Designing an antibody Fv against a phage GroES chaperone

The starting design is an antibody Fv that sits along an acidic strand of its target, the GroES molecular chaperone protein from unclassified Caudoviricetes.

Target sequence: MSFKPVNTFVIVKRREEDAKSQGGIIISGSVDKNIFTVVAKNDLVSFVEPGDTVIINIREAAEIDDVHFAVDAKHIFTKVAK

Starting design: VH: EVQLQQSGPELVKPGASVKISCKASGYLSLRSKINWVKQSHGKNLEWIGLIRVRNDNTRYNQKFKGKATLTVDKSSRTAYMELLSLTSEDSAVYYCARSYEYSTTLRVWGAGTTVTVSS VL: DIQMTQTTSSLSASLGDRVTISCRASQDIRRRLHWYQQKPDGTVNLLIFYAFFLRSGVPSRFSGSGSGTDYSLTISNLEQEDIATYFCQQDYDYPVTFGGGTKLEIK

Predicted structure:
């Protein structure tokens, strides 16, 4: 992971278990949950840390690849308590 | 990254149909959408529609409803576009392009398939 | 439908120049704006997504900016390989629509 977020963007990742299936087809049963793990942030964002579980407004997120999204901190709705 | 391999050029007569293929080399996520784009000689790009790999759901540009039919074969990782009732206005280069689940950011494009409708 | 307008259809510049290509949407598209490069041989590549994110592998001399209805692609230190046609595209609302393209030529 070599993301370096700019401004107030936070990089988040959906759960790893959705990454692959046999035969090149992924079964994406958790796609609609809006629950993500924080991967990267910069010092402009203080209320989350890498490893935190968050709920985001996916409609406002930039889709980077199959599992990674960039979201402005204001579109992180909440942290999910341990 | 997946590569998209499109079928070769087509020379067809007015009134006929043509079916263009777009095969993914390597892994194709179920979260993928396969989009189709028309480019007429020197003209703007026009989005035709998309098909979702997971469930075969389609969305069409209204302009192309009845002209284009999109399908996907998951086992061969191949998307298809069939163009019906061809006229000279259908002569164009047709691209397939992959986007992921939430956005229609066309991240990977095929090389294009030239369709020529000769009178 | 959302109309995407690139008012400059053709642009000539010299090697090493800095050029800016504009794209305007007929309504607020909330930065759901993507830039593509089409080479003379027809090859199409994504450059910028969501108005300003640079696709991995794209040279840093490419950058995007804008919000609301007004967006720009900037190419600094223009190189011979940048001869291409540049298209903007929105995906805020269906149908997905493209700008008319800006053809960039080197003097």
């Amino acid at each position: 992971m070599s993301f370096k977020p700019v401004n107030t963007f936070v990089i988040v990742k959906r759960r790893e278990e959705d990454a692959k299936s046999q035969g090149g087809i992924i079964i994406s049963g958790s796609v609609d949950k809006n629950i993500f793990t924080v991967v990267a942030k910069n010092d402009l964002v203080s209320f989350v840390e890498p490893g935190d579980t968050v709920i985001i407004n996916i409609r406002e997120a930039a889709e980077i690849d199959d599992v990674h999204f960039a979201v402005d901190a204001k579109h992180i709705f909440t942290k999910v308590a341990k | 990254e997946v590569q998209l391999q499109q079928s070769g050029p087509e020379l067809v007569k007015p009134g006929a149909s043509v079916k263009i293929s777009c095969k993914a080399s390597g892994y194709l996520s179920l979260r993928s959408k396969i989009n189709w784009v028309k480019q007429s000689h020197g003209k703007n790009l026009e989005w035709i529609g998309l098909i979702r790999v997971r469930n075969d759901n389609t969305r069409y540009n209204q302009k192309f409803k009845g002209k284009a039919t999109l399908t996907v074969d998951k086992s061969s990782r191949t998307a298809y576009m069939e163009l019906l009732s061809l006229t000279s206005e259908d002569s164009a280069v047709y691209y397939c392009a992959r986007s992921y689940e939430y956005s229609t950011t066309l991240r990977v494009w095929g090389a294009g398939t030239t369709v020529t409708v000769s009178s | 439908d959302i109309q995407m307008t690139q008012t400059t259809s053709s642009l000539s510049a010299s090697l090493g120049d800095r050029v800016t290509i504009s794209c305007r949407a007929s309504q607020d598209i909330r930065r759901r704006l993507h830039w593509y490069q089409q080479k003379p041989d027809g090859t199409v590549n994504l450059l910028i997504f969501y108005a300003f994110f640079l696709r991995s592998g794209v040279p840093s001399r490419f950058s995007g900016s804008g919000s609301g209805t007004d967006y720009s692609l900037t190419i600094s230190n223009l190189e011979q390989e940048d001869i291409a046609t540049y298209f903007c595209q929105q995906d805020y609302d269906y149908p997905v629509t493209f700008g008319g393209g800006t053809k960039l030529e080197i003097k």

The structures and outcomes described here are computed predictions, and none has been verified by measurement. Binder residues carry H: for the heavy chain or L: for the light chain, while unprefixed residues belong to the target. Numbering is sequential along each chain.

CDR-H3 meets the strand at Glu63, which hydrogen-bonds with the backbone of H:Glu101, H:Tyr102 and H:Ser103. Light-chain aromatic rings cover Phe9, Ala62, Ile64 and Ala70, while CDR-L1 arginines reach Arg59 and Glu60 in a short helix. This is our first baseline, the best design so far, on which replacements are made.

1. Problem: What happens with H:Tyr27Phe/H:Leu30Arg/L:Tyr50Leu? Solution: The design scores below the baseline. Neither heavy-chain position has a steady contact beforehand, whereas L:Tyr50 rests against Ala61 and Ala62 and hydrogen-bonds to the Ala61 backbone. A wholly nonpolar leucine may be a poor neighbor for that backbone, but the design cannot be placed reliably, and any of the replacements could be responsible.

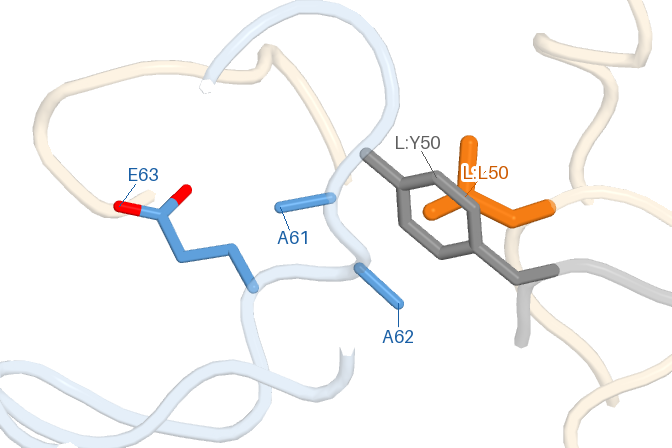
L:Tyr50Leu beside Ala61, Ala62 and Glu63, with the old side chain gray, the new one orange and target residues blue. Throughout, dashed lines are the polar contacts of just the one model drawn; the text follows the consensus of the predictions, so the two can differ.

2. Problem: How does H:Leu30Asn/H:Arg54Lys/H:Ser103Arg fare? Solution: It scores about level with the baseline, which stays. H:Arg103 gives up serine's side-chain hydrogen bond to Glu63 but bonds to the backbone of Ile58, Arg59 and Ala61. The binder shifts, adding L:Tyr50 contacts and costing H:Tyr102 its packing against Glu63. H:Lys54 lies near the like-charged Lys33, and H:Asn30 stays unengaged. Gains and losses plausibly cancel.

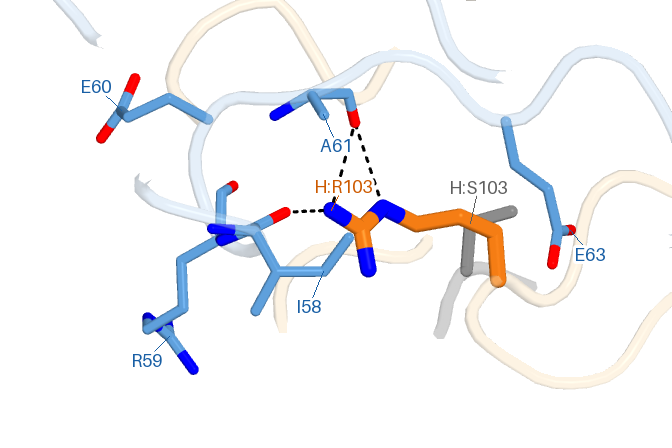
H:Ser103Arg with Ile58, Arg59, Ala61 and Glu63.

3. Problem: What do we expect from H:Tyr102Trp/H:Ser103Thr/L:Phe53Leu? Solution: These replacements are predicted to impair binding. In the baseline, H:Tyr102 nestles against Ile58, Glu63 and Phe69, while L:Phe53 covers Phe9, Ala62 and Ala70. Bulkier tryptophan and branched threonine might crowd the strand, and leucine might cover the hydrophobic patch less well. No dependable structure emerges to test either idea.

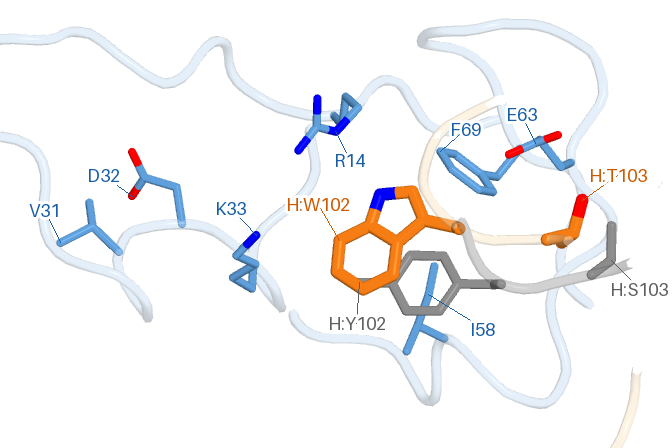
H:Tyr102Trp/H:Ser103Thr near Ile58, Glu63 and Phe69.

4. Problem: Where does H:Tyr27Asp/H:Leu30Phe/H:Ser103Lys take us? Solution: Predicted binding is essentially unchanged, and we keep the baseline. Both CDR-H1 positions remain unengaged. H:Lys103 keeps the main-chain bond to Glu63 and trades serine's side-chain bond for one to the Arg59 backbone. As the binder moves, L:Arg32 gains a salt bridge to Glu60 and H:Tyr100 leaves Glu63. Long cationic side chains seem tolerated at H:103, without evident benefit.

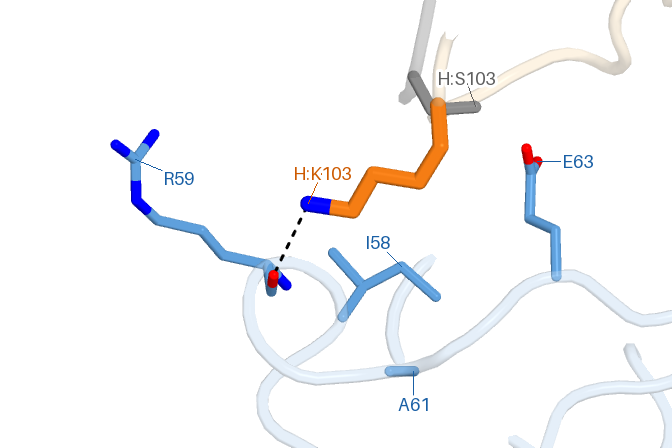
H:Ser103Lys alongside Ile58, Arg59, Ala61 and Glu63.

5. Problem: What follows from H:Tyr100Thr/L:Arg32His? Solution: The modelled interface deteriorates. H:Tyr100 ordinarily lies across Glu63, Asp65 and Asp66, and L:Arg32 hydrogen-bonds to the Arg59 backbone. Both replacements are shorter and may fail to reach these partners, although the new binding geometry is uncertain.

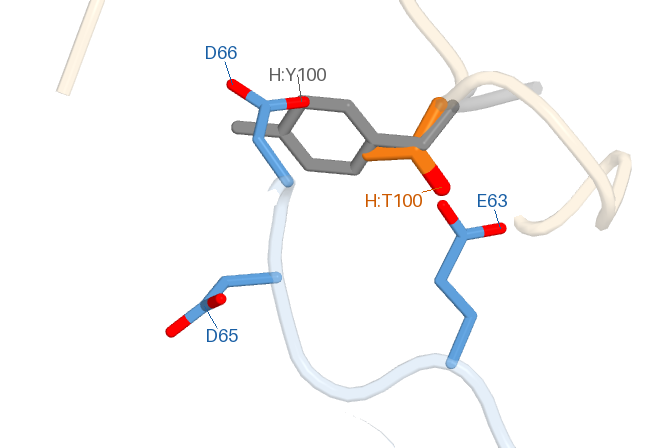
H:Tyr100Thr with Glu63, Asp65 and Asp66.

6. Problem: How does H:Tyr102Pro/H:Ser103Ala/L:Tyr50Asp compare? Solution: It scores far below the baseline. With no trustworthy placement, we reason from the old contacts. Proline has neither tyrosine's aromatic ring nor a backbone NH, and alanine lacks the hydroxyl that bonds to Glu63, so the hold on the strand probably suffers. Aspartate also brings negative charge toward an already acidic stretch.

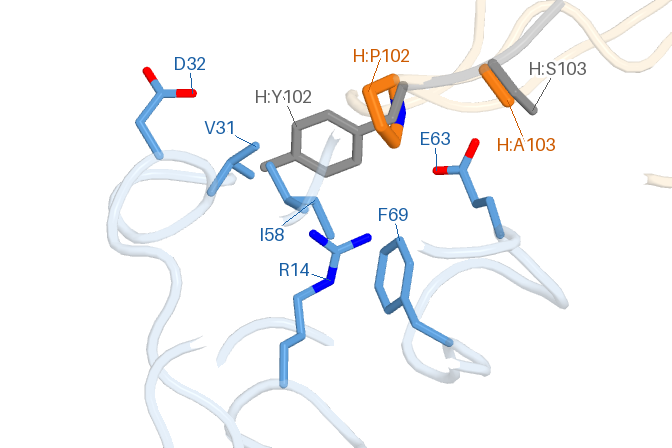
H:Tyr102Pro/H:Ser103Ala, overlaid on the baseline pose, near Ile58, Glu63 and Phe69.

7. Problem: What does H:Leu28Glu/L:Arg30Pro/L:Arg32Tyr do? Solution: It is predicted to diminish binding sharply. H:Leu28 has no regular partner, but L:Arg30 forms a salt bridge with Glu60, and L:Arg32 bonds to the Arg59 backbone. Removing both positive charges probably loosens the hold on the helix, and proline may distort the loop. The model leaves the new arrangement unresolved.

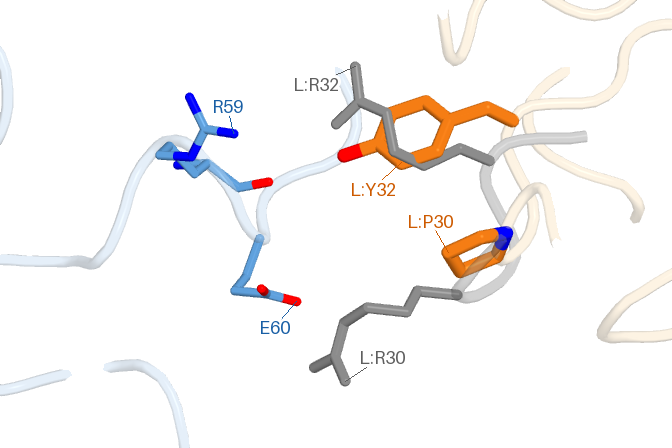
L:Arg30Pro/L:Arg32Tyr beside Arg59 and Glu60.

8. Problem: What about H:Ser29His/H:Tyr100Lys? Solution: This pair scores below the baseline. Lysine might look well suited to Glu63, Asp65 and Asp66, yet a flexible charged chain may pack less well than the tyrosine. Histidine may also fit poorly where H:Ser29 hydrogen-bonds to Asp66. Neither explanation can be checked, since the design's position is unclear.

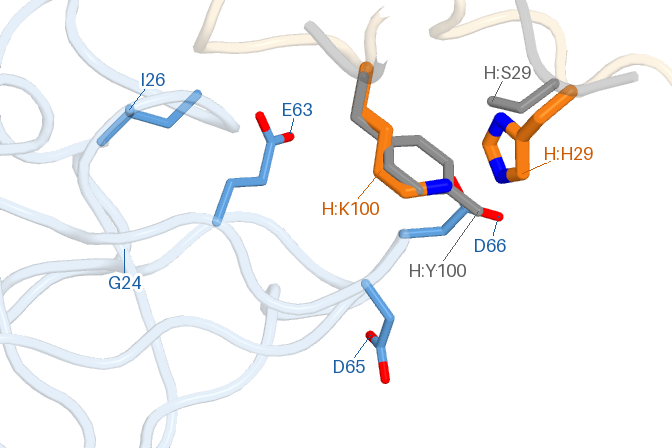
H:Ser29His/H:Tyr100Lys with Ile26, Glu63, Asp65 and Asp66.

9. Problem: What do we expect from H:Tyr100Leu/L:Tyr50Asn? Solution: The pair is predicted to improve binding and becomes the baseline. H:Leu100 still lies against Glu63 and Asp65, though no longer Asp66. L:Asn50 keeps the Ala62 contact but gives up those with Ala61, and H:Ser29 loses its bond to Asp66. These losses do not explain the gain, but they suggest that neither tyrosine is essential.

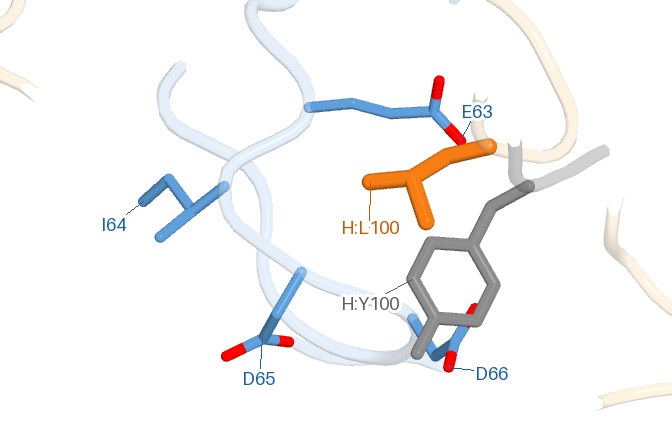
H:Tyr100Leu alongside Glu63, Ile64, Asp65 and Asp66.

10. Problem: How does H:Tyr102His/H:Arg107Gly/L:Phe49Lys fare? Solution: The modelled interface deteriorates severely. In the baseline, H:Arg107 bonds to the Ile64 backbone and L:Phe49 covers Ala62 and Ile64. Glycine has no side chain for that bond, lysine brings charge to a nonpolar spot, and histidine offers Ile58 and Phe69 a smaller, more polar ring. All may contribute, but no clear arrangement emerges.

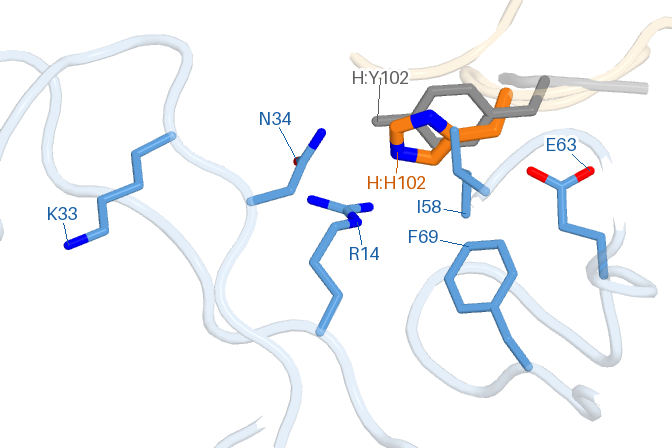
H:Tyr102His near Arg14, Ile58, Glu63 and Phe69.

11. Problem: What happens with H:Arg31Ser/L:Phe49Ala/L:Phe53Tyr? Solution: This design scores far below the baseline. Serine removes a positive charge close to Arg14, which might help, but also removes the long chain resting against it. Alanine can cover little of Ala62 and Ile64, and tyrosine adds a hydroxyl near Phe9 and Ala70. Poorer hydrophobic packing is a plausible cause, though the complex cannot be modelled with confidence.

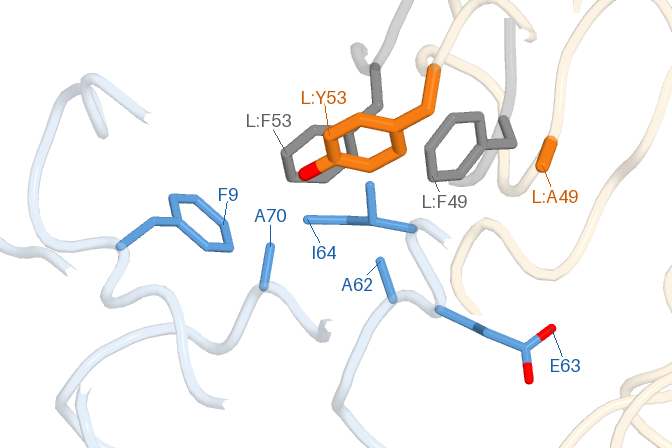
L:Phe49Ala/L:Phe53Tyr with Phe9, Ala62, Ile64 and Ala70.

12. Problem: What follows from H:Arg52Tyr/L:Arg55Gln/L:Tyr92Trp? Solution: The replacements are predicted to boost binding, and all enter the baseline. None of the old residues touches the target steadily, nor do H:Tyr52 and L:Gln55. L:Trp92, however, lies against Arg59 and Glu60 and bonds through its backbone to Arg59, which gains a salt bridge with L:Asp93. Elsewhere, H:Ser29 regains Asp66, H:Arg107 adds a bond to the Glu63 backbone, and H:Leu30 loses a contact with Ile26. The broad indole against the helix is the likeliest contributor, although it is not tested alone.

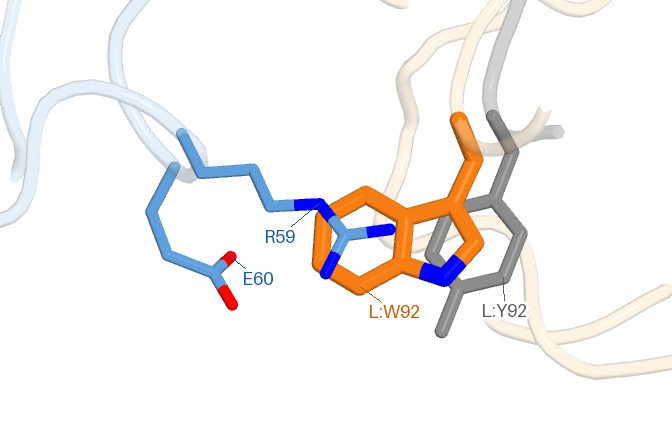
L:Tyr92Trp beside Arg59 and Glu60.

13. Problem: Where does L:Arg32Glu/L:Phe52Leu take us? Solution: It is predicted to impair binding greatly. Glutamate cannot donate arginine's hydrogen bond to the Arg59 backbone and may be repelled by Glu60. Leucine removes the aromatic ring that meets Phe9. These are inferences from the baseline, as the design finds no convincing seat.

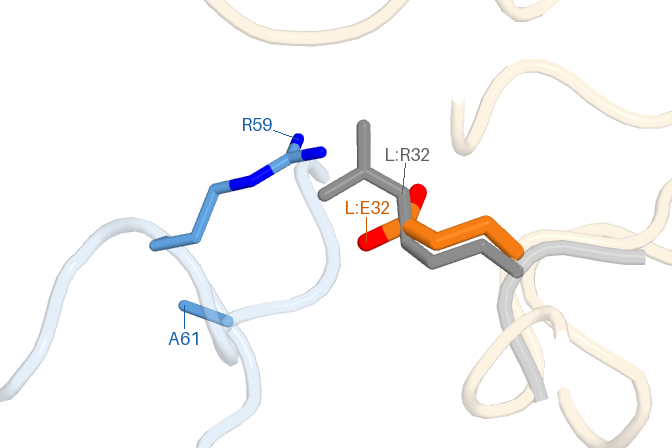
L:Arg32Glu with Arg59 and Ala61.

14. Problem: What does H:Ser29Arg/H:Leu100Ser/H:Tyr102Lys do? Solution: The result scores far below the baseline. Its geometry is uncertain, but serine offers less packing surface to Glu63 and Asp65, and lysine replaces a ring that touches Arg14, Ile58, Glu63 and Phe69. Lost packing and repulsion from Arg14 could both matter, as could a bulky arginine where H:Ser29 bonds to Asp66.

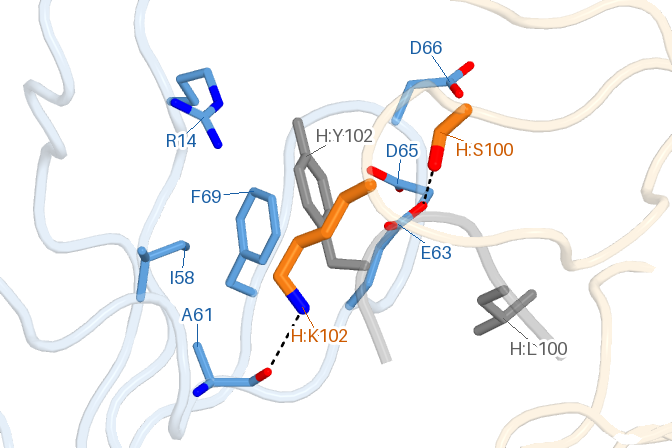
H:Leu100Ser/H:Tyr102Lys near Arg14, Ile58, Glu63, Asp65 and Phe69.

15. Problem: How does H:Arg54Gly/H:Arg98Lys/H:Arg107Lys compare? Solution: It scores above the baseline and takes its place. H:Gly54 only grazes Gly23 and Ile25, where the arginine has no steady contact. H:Lys98 lacks its predecessor's salt bridge to Asp66, and H:Ser29 also lets go of that residue. H:Lys107 keeps the bond to the Ile64 backbone but not the one to Glu63. The contacts do not account for the improvement.

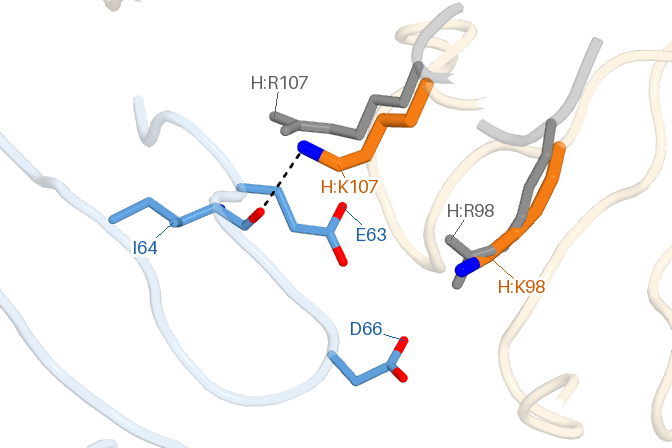
H:Arg98Lys/H:Arg107Lys with Glu63, Ile64 and Asp66.

Design 15 is the best overall, combining H:Arg52Tyr/H:Arg54Gly/H:Arg98Lys/H:Tyr100Leu/H:Arg107Lys with L:Tyr50Asn/L:Arg55Gln/L:Tyr92Trp. It scores far above the start, and its interface is predicted with moderate confidence.

Final design: VH: EVQLQQSGPELVKPGASVKISCKASGYLSLRSKINWVKQSHGKNLEWIGLIYVGNDNTRYNQKFKGKATLTVDKSSRTAYMELLSLTSEDSAVYYCAKSLEYSTTLKVWGAGTTVTVSS VL: DIQMTQTTSSLSASLGDRVTISCRASQDIRRRLHWYQQKPDGTVNLLIFNAFFLQSGVPSRFSGSGSGTDYSLTISNLEQEDIATYFCQQDWDYPVTFGGGTKLEIK

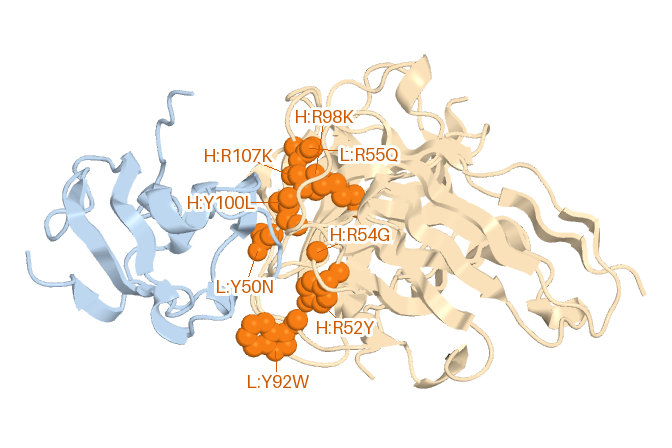
The whole final complex, with the target pale blue, the binder pale orange and side chains that differ from the start as orange spheres.

What, then, does this target want from a binder? Along the strand, the predictions favor a CDR-H3 whose backbone bonds to Glu63 from H:101 through H:103, with H:Glu101 pairing with Arg14 and H:Tyr102 against Ile58 and Phe69. They favor a substantial uncharged side chain such as leucine at H:100, and a lysine or arginine at H:107 to reach the Ile64 backbone. Serine suffices at H:103.

On the light chain, the predictions favor phenylalanines at L:49, L:52 and L:53 over the hydrophobic patch of Phe9, Ala62, Ile64 and Ala70, with neutral, polar asparagine at L:50. At the helix, they favor arginines at L:30 and L:32, tryptophan at L:92, and aspartate at L:93 opposite Arg59.

They argue against replacing H:Tyr102, shrinking the phenylalanines or making them polar, removing those CDR-L1 arginines, and placing acids at L:32 or L:50. Positive charge near the acidic strand is no guarantee of a gain, and neither are extra contacts. Because every design changes several residues together, these preferences for single positions remain inferences.